The target is nuclear transport factor 2 from Gastropoda.

Target sequence: MNPNFDTIGKQFVEQYYSVFDQKEIRGQVAIMYHPTDALLTFEGQQFQGVDAIAEKMKTIPLDNMMRQITTIDCQPTMDGGVLVNVIGQLKNSAENDKPLGFSQTFVLKPANNSFFIFHDIFRLVIHNM

Starting minibinder sequence: SLDEQMQRALKEIEGYPNMEVYLPQLRKLVRKAKTKKEKKFALKVLRIFLKFAKKQAKAAEEQAAAQ

Here is the predicted structure of the unmutated complex.
């Protein structure tokens, strides 16, 4: 198992959101995914590979959203990868709407001297019960 | 120029082994950038990935020194 899993996972999250949170370049976050095998599950819908993921990213209606990360938890995987779990909130900076909780889970797998995202699960936490 | 800035940023990224897996998509981005707007877009992405490359390389150096 990789002994540097915490640093790797937290730096990966920082990079991921530095691209994702800029609407104009959001689609370029797909560069961080494995080109053919990565799977994004976004609110229950599945998208596989860089092309499908990039197209989905262009349609996400998170304009003017501000992200606040509550916690980042990382675990090493048996294959030298990193499991990353992120919990936080998203708020529309242009409106006085209530913040939305979110959860996002990544599995990073080693490739040469780097890492690709192979699994990504994103959920908004919406409780209208 | 924007062309020179893009090529310089891409060449710098190519010097980081930890960025090798991202290079195909970054090279495609540069190759497809034709208009001034597209070139500014590409350069912005390259600079974000260059910052990432430097952070990962620094962390790897610190890990090696701790062994």
């Amino acid at each position: 198992m990789n002994p540097n899993f915490d640093t790797i996972g937290k730096q990966f999250v920082e990079q991921y959101y530095s691209v994702f949170d800029q609407k104009e370049i959001r689609g370029q976050v797909a560069i961080m995914y494995h080109p053919t095998d990565a799977l994004l599950t976004f609110e229950g819908q599945q998208f596989q590979g860089v092309d499908a993921i990039a197209e989905k990213m262009k349609t996400i209606p998170l304009d003017n959203m501000m992200r606040q990360i509550t916690t980042i938890d990382c675990q090493p995987t048996m294959d030298g990868g990193v499991l990353v779990n992120v919990i936080g909130q998203l708020k529309n900076s242009a409106e006085n709407d209530k913040p939305l909780g979110f959860s996002q889970t990544f599995v990073l797998k080693p490739a040469n001297n780097s890492f690709f995202i192979f699994h990504d699960i994103f959920r908004l936490v919406i409780h209208n019960m | 120029s924007l062309d020179e800035q893009m090529q310089r940023a891409l060449k710098e990224i190519e010097g980081y082994p930890n960025m090798e897996v991202y290079l195909p998509q970054l090279r495609k981005l540069v190759r497809k950038a034709k208009t001034k707007k597209e070139k500014k877009f590409a350069l912005k992405v390259l600079r974000i990935f260059l910052k990432f490359a430097k952070k990962q390389a620094k962390a790897a150096e610190e890990q090696a020194a701790a062994q």

Every structure and binding effect described here is a computational prediction, not a measurement.

The first design carries K44→L, in the binder's third helix, where the lysine forms a hydrogen bond with target Q22 and a salt bridge with target E24. With this mutation, the binder's predicted hold on the target is essentially unchanged. The leucine rests against target I25, and nearby contacts shift. Nonpolar contact may make up for the lost polar bonds. The starting sequence remains the best design so far.

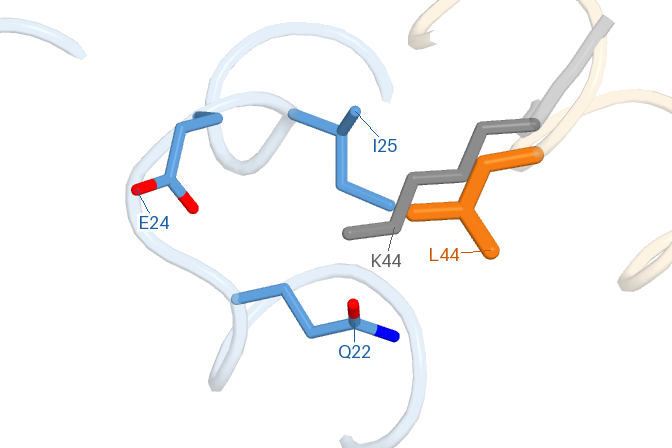
K44→L, with the old side chain in gray, the new one in orange, and target Q22, E24 and I25 in blue. The close-ups each come from a single predicted structure, whose polar contacts are dashed; some don't hold up in repeat predictions, and the text doesn't count them.

Near the end of the same helix, Q63→E puts a negative charge on a side chain that lies against target N4 and hydrogen-bonds to it. Carrying this mutation, the binder is predicted to bind much like the best design so far. Glutamate keeps both interactions, probably because it has glutamine's shape and can still accept a hydrogen bond. Q63 stays.

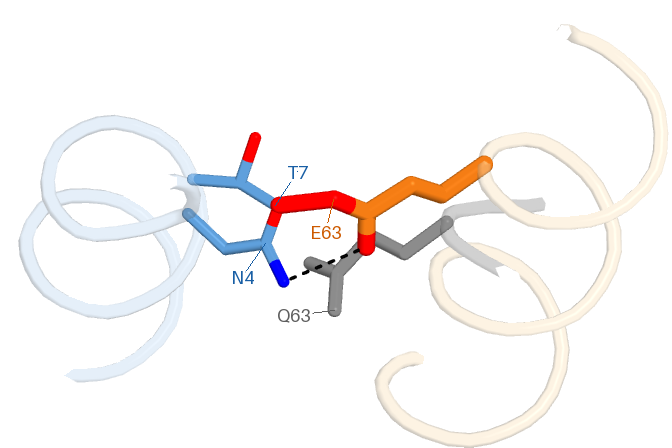
Q63→E beside target N4 and T7.

F52→M exchanges a third-helix ring, which lies against target Q15, for a flexible chain. Judged against the best design so far, this variant's modelled hold is far looser. It cannot be placed reliably on the target, so its contacts are unknown. The broad, rigid ring may supply packing that methionine cannot, at the interface or within the binder. F52 is kept.

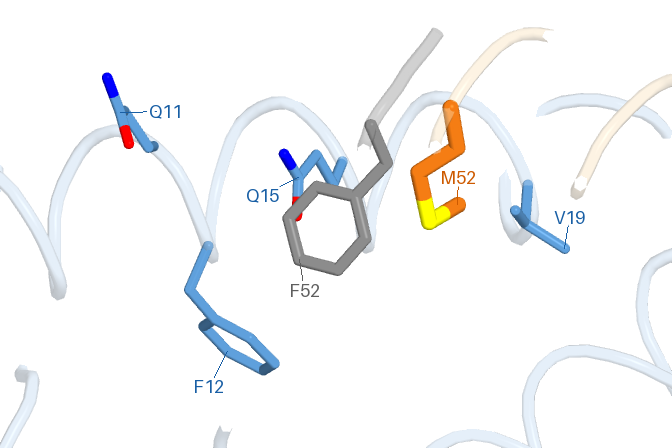
F52→M with target Q11, F12, Q15 and V19.

In the binder's second helix, Y22→M replaces a tyrosine that nestles against target I31, M32 and F116 and hydrogen-bonds to the backbone of target F115. The binder bearing methionine is predicted to stick far worse than the best design so far. No dependable bound arrangement emerges. Ring and hydroxyl disappear together, so this design alone cannot say which matters. Y22 is kept.

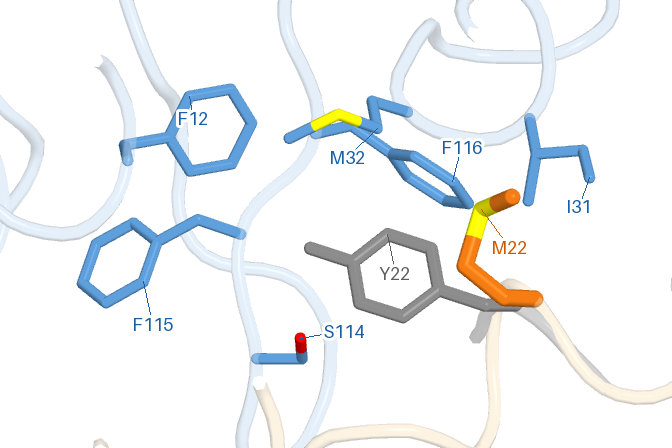
Y22→M, laid onto the earlier design's pose, with target F12, I31, M32, S114, F115 and F116.

M19→Q alters the loop before the second helix, where methionine makes no lasting contact with the target. The sequence containing this mutation is predicted to bind far more tightly. The glutamine hydrogen-bonds to target Q15, and its neighbours engage too: binder P17 and E20 gain backbone hydrogen bonds with target S114, and E20 also bonds to target N112. An amide with a polar partner plausibly anchors the whole loop. This becomes the best design so far, and Q19 is carried forward.

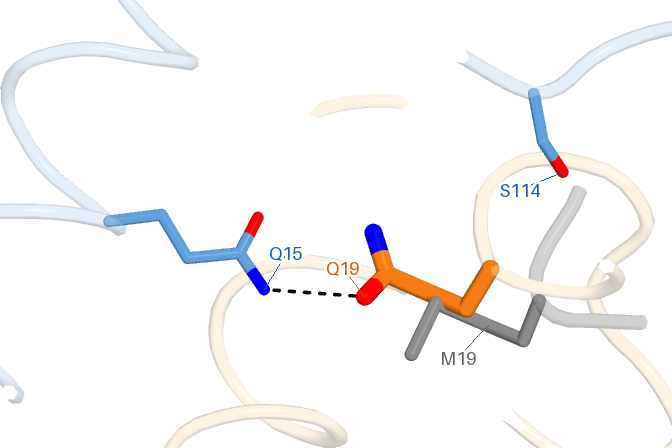
M19→Q with target Q15 and S114.

V21→N places an amide in the second helix, where valine sits against the target's strand residues A111, S114 and F116. With this mutation, the computed hold on the target loosens. Asparagine touches the same residues and adds hydrogen bonds to target N112 and the backbone of A111 and F115. However, binder P17 and E20 lose their recently gained bonds, with E20 turning to target N113. The new bonds may not repay this disturbance and the cost of stripping water from an amide. V21 stays.

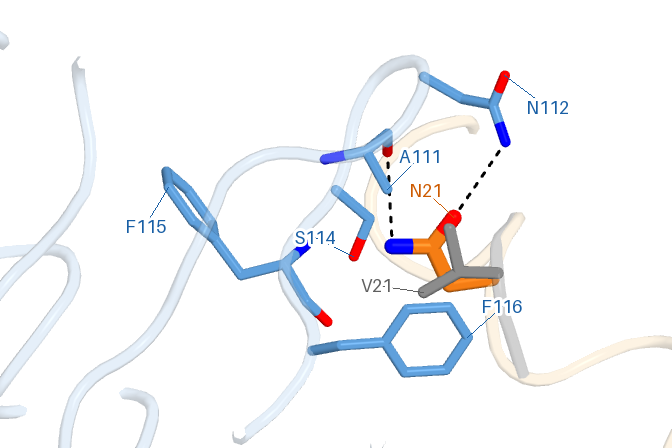
V21→N among target A111, N112, S114, F115 and F116.

Q19→F swaps the loop glutamine, hydrogen-bonded to target Q15, for an aromatic residue. Carrying phenylalanine, the binder is expected to bind far worse than the best design so far. Its position on the target is too uncertain for contacts to be read. The ring cannot reproduce the amide's hydrogen bond, which may leave the loop unanchored. Q19 is retained.

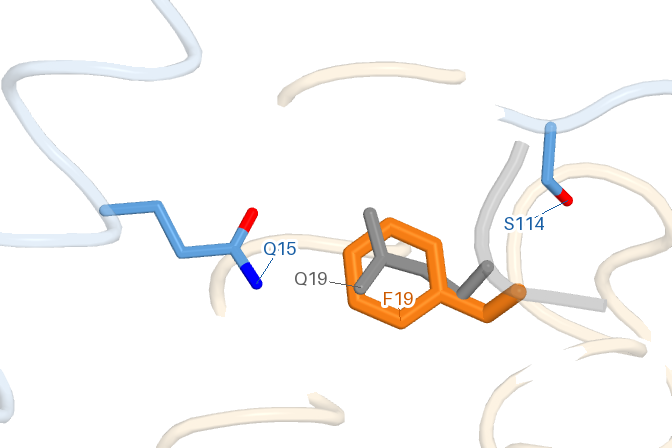
Q19→F with target Q15 and S114.

F41→L trims a third-helix side chain that leans on target I25 and Q28. Judged against the best design so far, the variant's predicted hold is firmer. Leucine lies against target E24 and I25, while binder L29 reaches target Q28 and binder F52 loses touch with target S18. A side chain less bulky than the ring may let the helices settle better beside this target loop. The sequence with Q19 and L41 is now the best design so far.

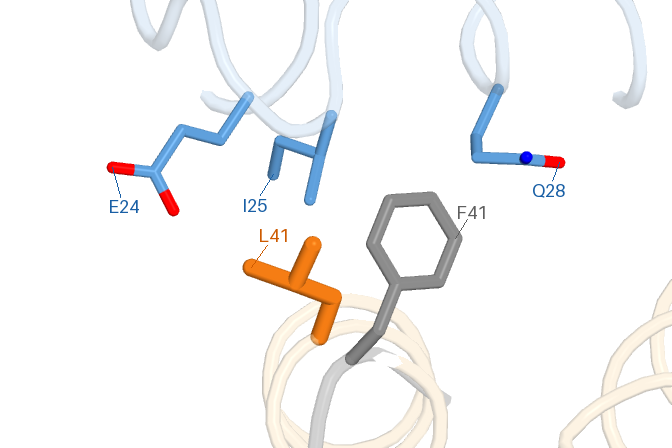
F41→L beside target E24, I25 and Q28.

Y22→T puts a short, hydroxyl-bearing residue in place of the tyrosine that spans target I31, M32 and F116 and bonds to the backbone of target F115. The binder bearing threonine is modelled as sticking far worse than the best design so far. Threonine only grazes target I31. Although binder N18 and V21 pick up contacts, the hydrogen bonds from binder P17 to target S114 and from binder Q19 to target Q15 disappear. Threonine seems too short to fill this hydrophobic site, and the loss appears to unsettle the adjoining loop. Y22 stays.

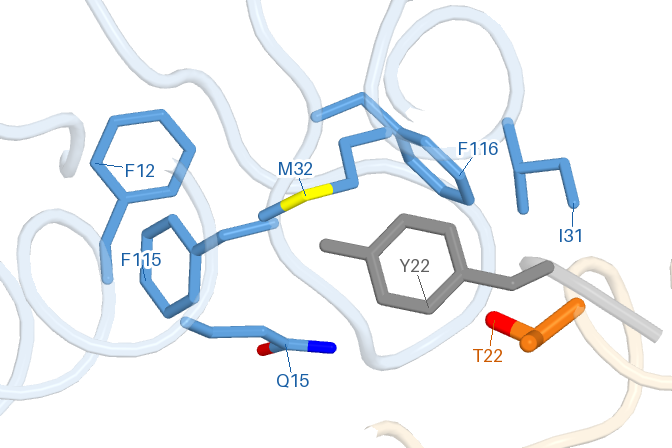
Y22→T with target F12, Q15, I31, M32, F115 and F116.

Q63→N shortens a side chain that now hydrogen-bonds to target N4 and T7 and rests against N4. The sequence containing asparagine is predicted to bind about as tightly as the best design so far. The interactions with N4 survive and the bond to T7 goes, suggesting that the latter contributes little. The mutation is not adopted.

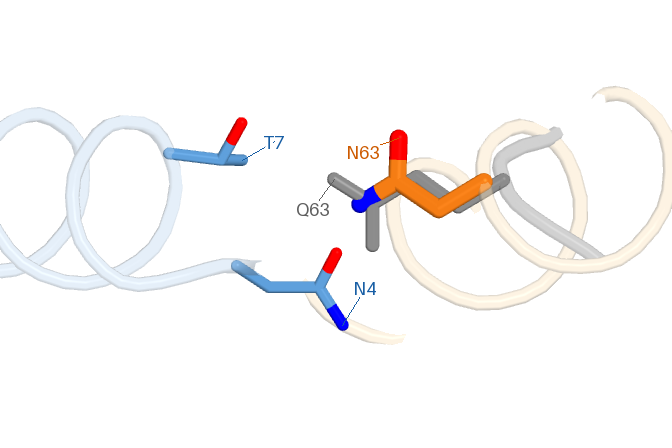
Q63→N beside target N4 and T7.

L41→K brings a positive charge to the third helix, where leucine touches target E24 and I25. With this mutation, the binder's computed hold stays about the same. Lysine lies against the same two residues, with no salt bridge to E24 apparent. Its slender hydrocarbon stem probably stands in for leucine, which fits the idea that this position wants packing without the bulk of a ring. L41 is retained.

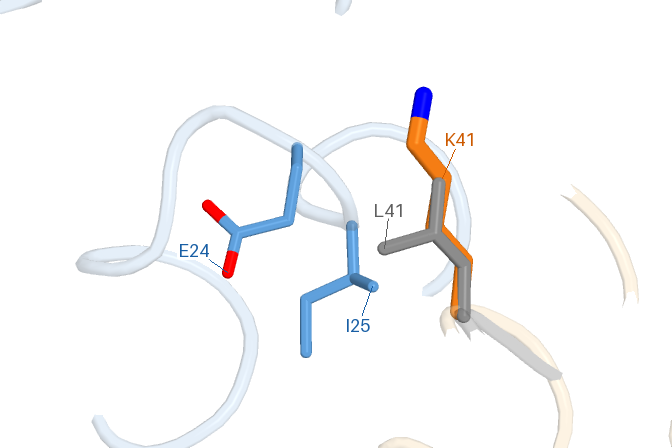
L41→K beside target E24 and I25.

V21→L adds a carbon to the second-helix side chain that meets target A111, S114 and F116. Carrying leucine, the binder is predicted to bind worse than the best design so far. Leucine keeps those partners and also reaches target F115, so the contacts do not explain the decline. Valine's compact, branched shape may simply fit against the strands with less strain. V21 is kept.

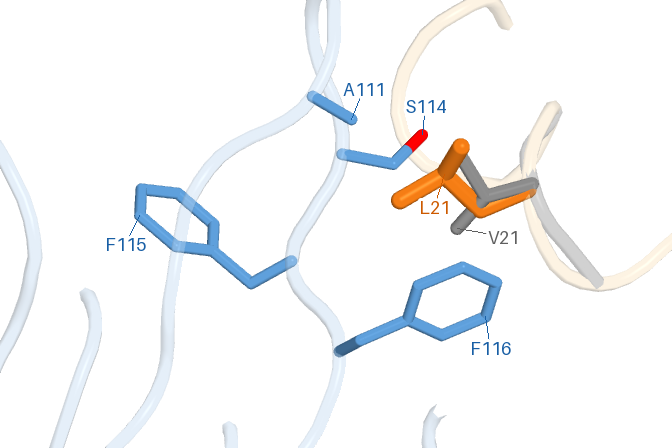
V21→L among target A111, S114, F115 and F116.

Next door, E20→D shortens an acidic residue that rests against target N112, hydrogen-bonds to it, and shares a backbone hydrogen bond with target S114. Judged against the best design so far, the variant's modelled hold is neither firmer nor looser. Aspartate turns to target N113, bonding to both its side chain and its backbone. Binder V21 comes into contact with target N112, while binder P17 loses its bond to target S114. One set of polar interactions appears to be traded for another of similar worth. E20 stays.

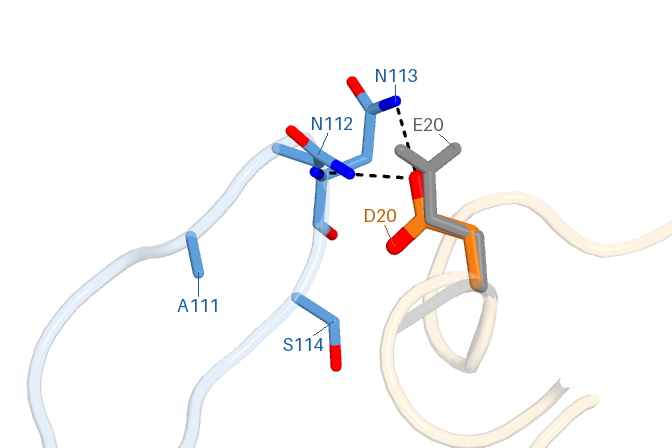
E20→D with target A111, N112, N113 and S114.

Y22→F removes the hydroxyl from the tyrosine that bonds to the backbone of target F115 and sits against target I31, M32 and F116. The binder bearing phenylalanine is expected to stick about as well as the best design so far. The ring stays on I31 and M32, while the hydrogen bond and the contact with F116 are gone. Set beside the methionine and threonine variants, this points to the aromatic ring as the part that matters. Y22 is retained.

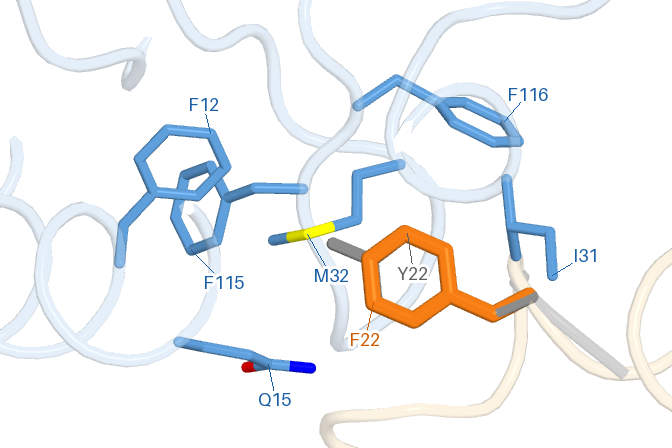
Y22→F with target F12, Q15, I31, M32, F115 and F116.

Q19→W sets an indole ring in the binder's loop, where glutamine hydrogen-bonds to target Q15. The sequence containing tryptophan is predicted to bind far more loosely than the best design so far. The ring merely brushes Q15, and binder P17 and E20 lose their backbone hydrogen bonds with target S114. Tryptophan can donate a hydrogen bond, but like methionine and phenylalanine it lacks the amide that seems to secure this loop. Q19 is kept.

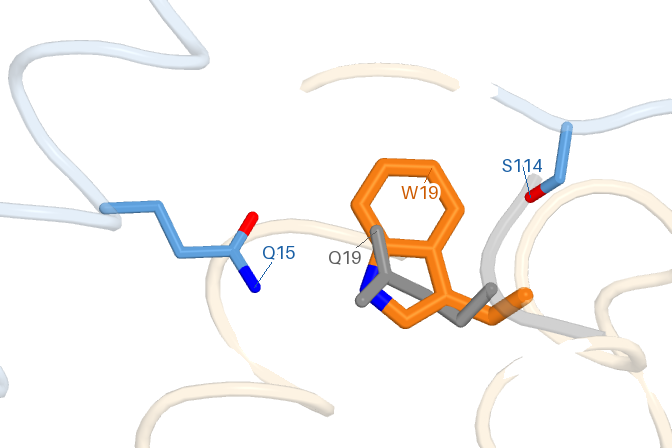
Q19→W with target Q15 and S114.

E20→A leaves a methyl group where glutamate touches and hydrogen-bonds to target N112 and has a backbone bond with target S114. With this mutation, the binder's predicted hold is essentially unchanged. Alanine makes no persistent contact with the target, and the bonds from binder P17 to target S114 and from binder Q56 to target Q15 also lapse. These bonds appear dispensable, perhaps because water readily replaces them, so the benefit of Q19 probably does not rest on its neighbours' bonds alone. E20 stays.

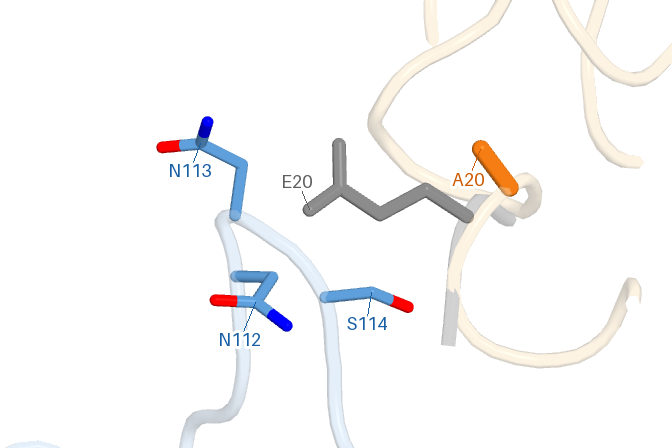
E20→A with target N112, N113 and S114.

Q63→R introduces a long, positively charged side chain where glutamine leans on target N4 and hydrogen-bonds to target N4 and T7. Carrying arginine, the binder is computed to bind like the best design so far. Arginine keeps both interactions with N4 and gives up the bond to T7. Acidic, neutral and basic residues all serve here, suggesting that this end of the helix is undemanding. The mutation is not adopted.

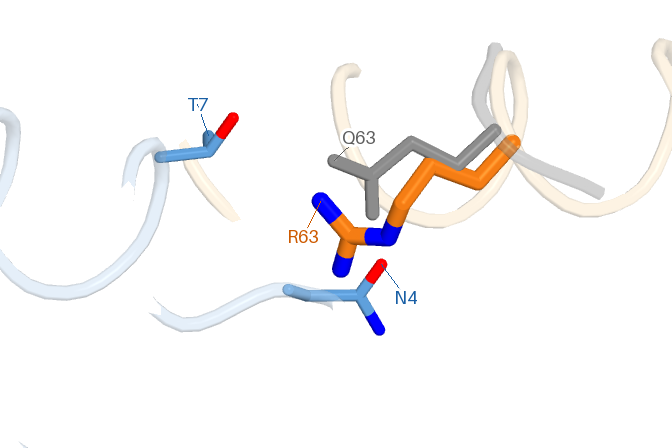
Q63→R beside target N4 and T7.

The best design overall carries M19→Q and F41→L. It is predicted to bind far better than the starting sequence, and its interface is modelled with confidence.

Final minibinder sequence: SLDEQMQRALKEIEGYPNQEVYLPQLRKLVRKAKTKKEKKLALKVLRIFLKFAKKQAKAAEEQAAAQ

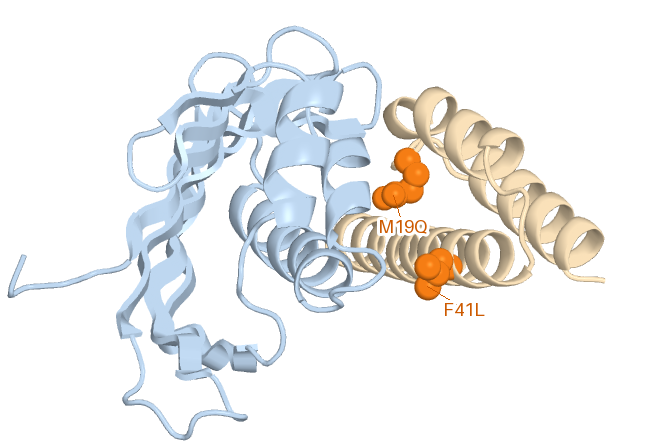
The final complex, with the target in pale blue, the binder in pale orange, and the side chains introduced by M19→Q and F41→L as orange spheres.

Against this target, the predictions favor a binder that combines aromatic packing with a well-placed polar anchor. Binder position 22 calls for a ring, tyrosine or phenylalanine, against target I31 and M32, and position 52 prefers phenylalanine along the target helix at Q15. Position 19 does best with glutamine, hydrogen-bonded to that same Q15. Compact valine suits position 21, against target A111, S114 and F116, while position 41 favors leucine or lysine over phenylalanine beside target E24 and I25. Binder positions 20, 44 and 63 tolerate the mutations tried, even when polar bonds are lost.

The predictions weigh most heavily against methionine or threonine at binder position 22, methionine at 52, and large nonpolar residues at 19. They also disfavor asparagine and leucine at 21, where added contacts come with weaker predicted binding.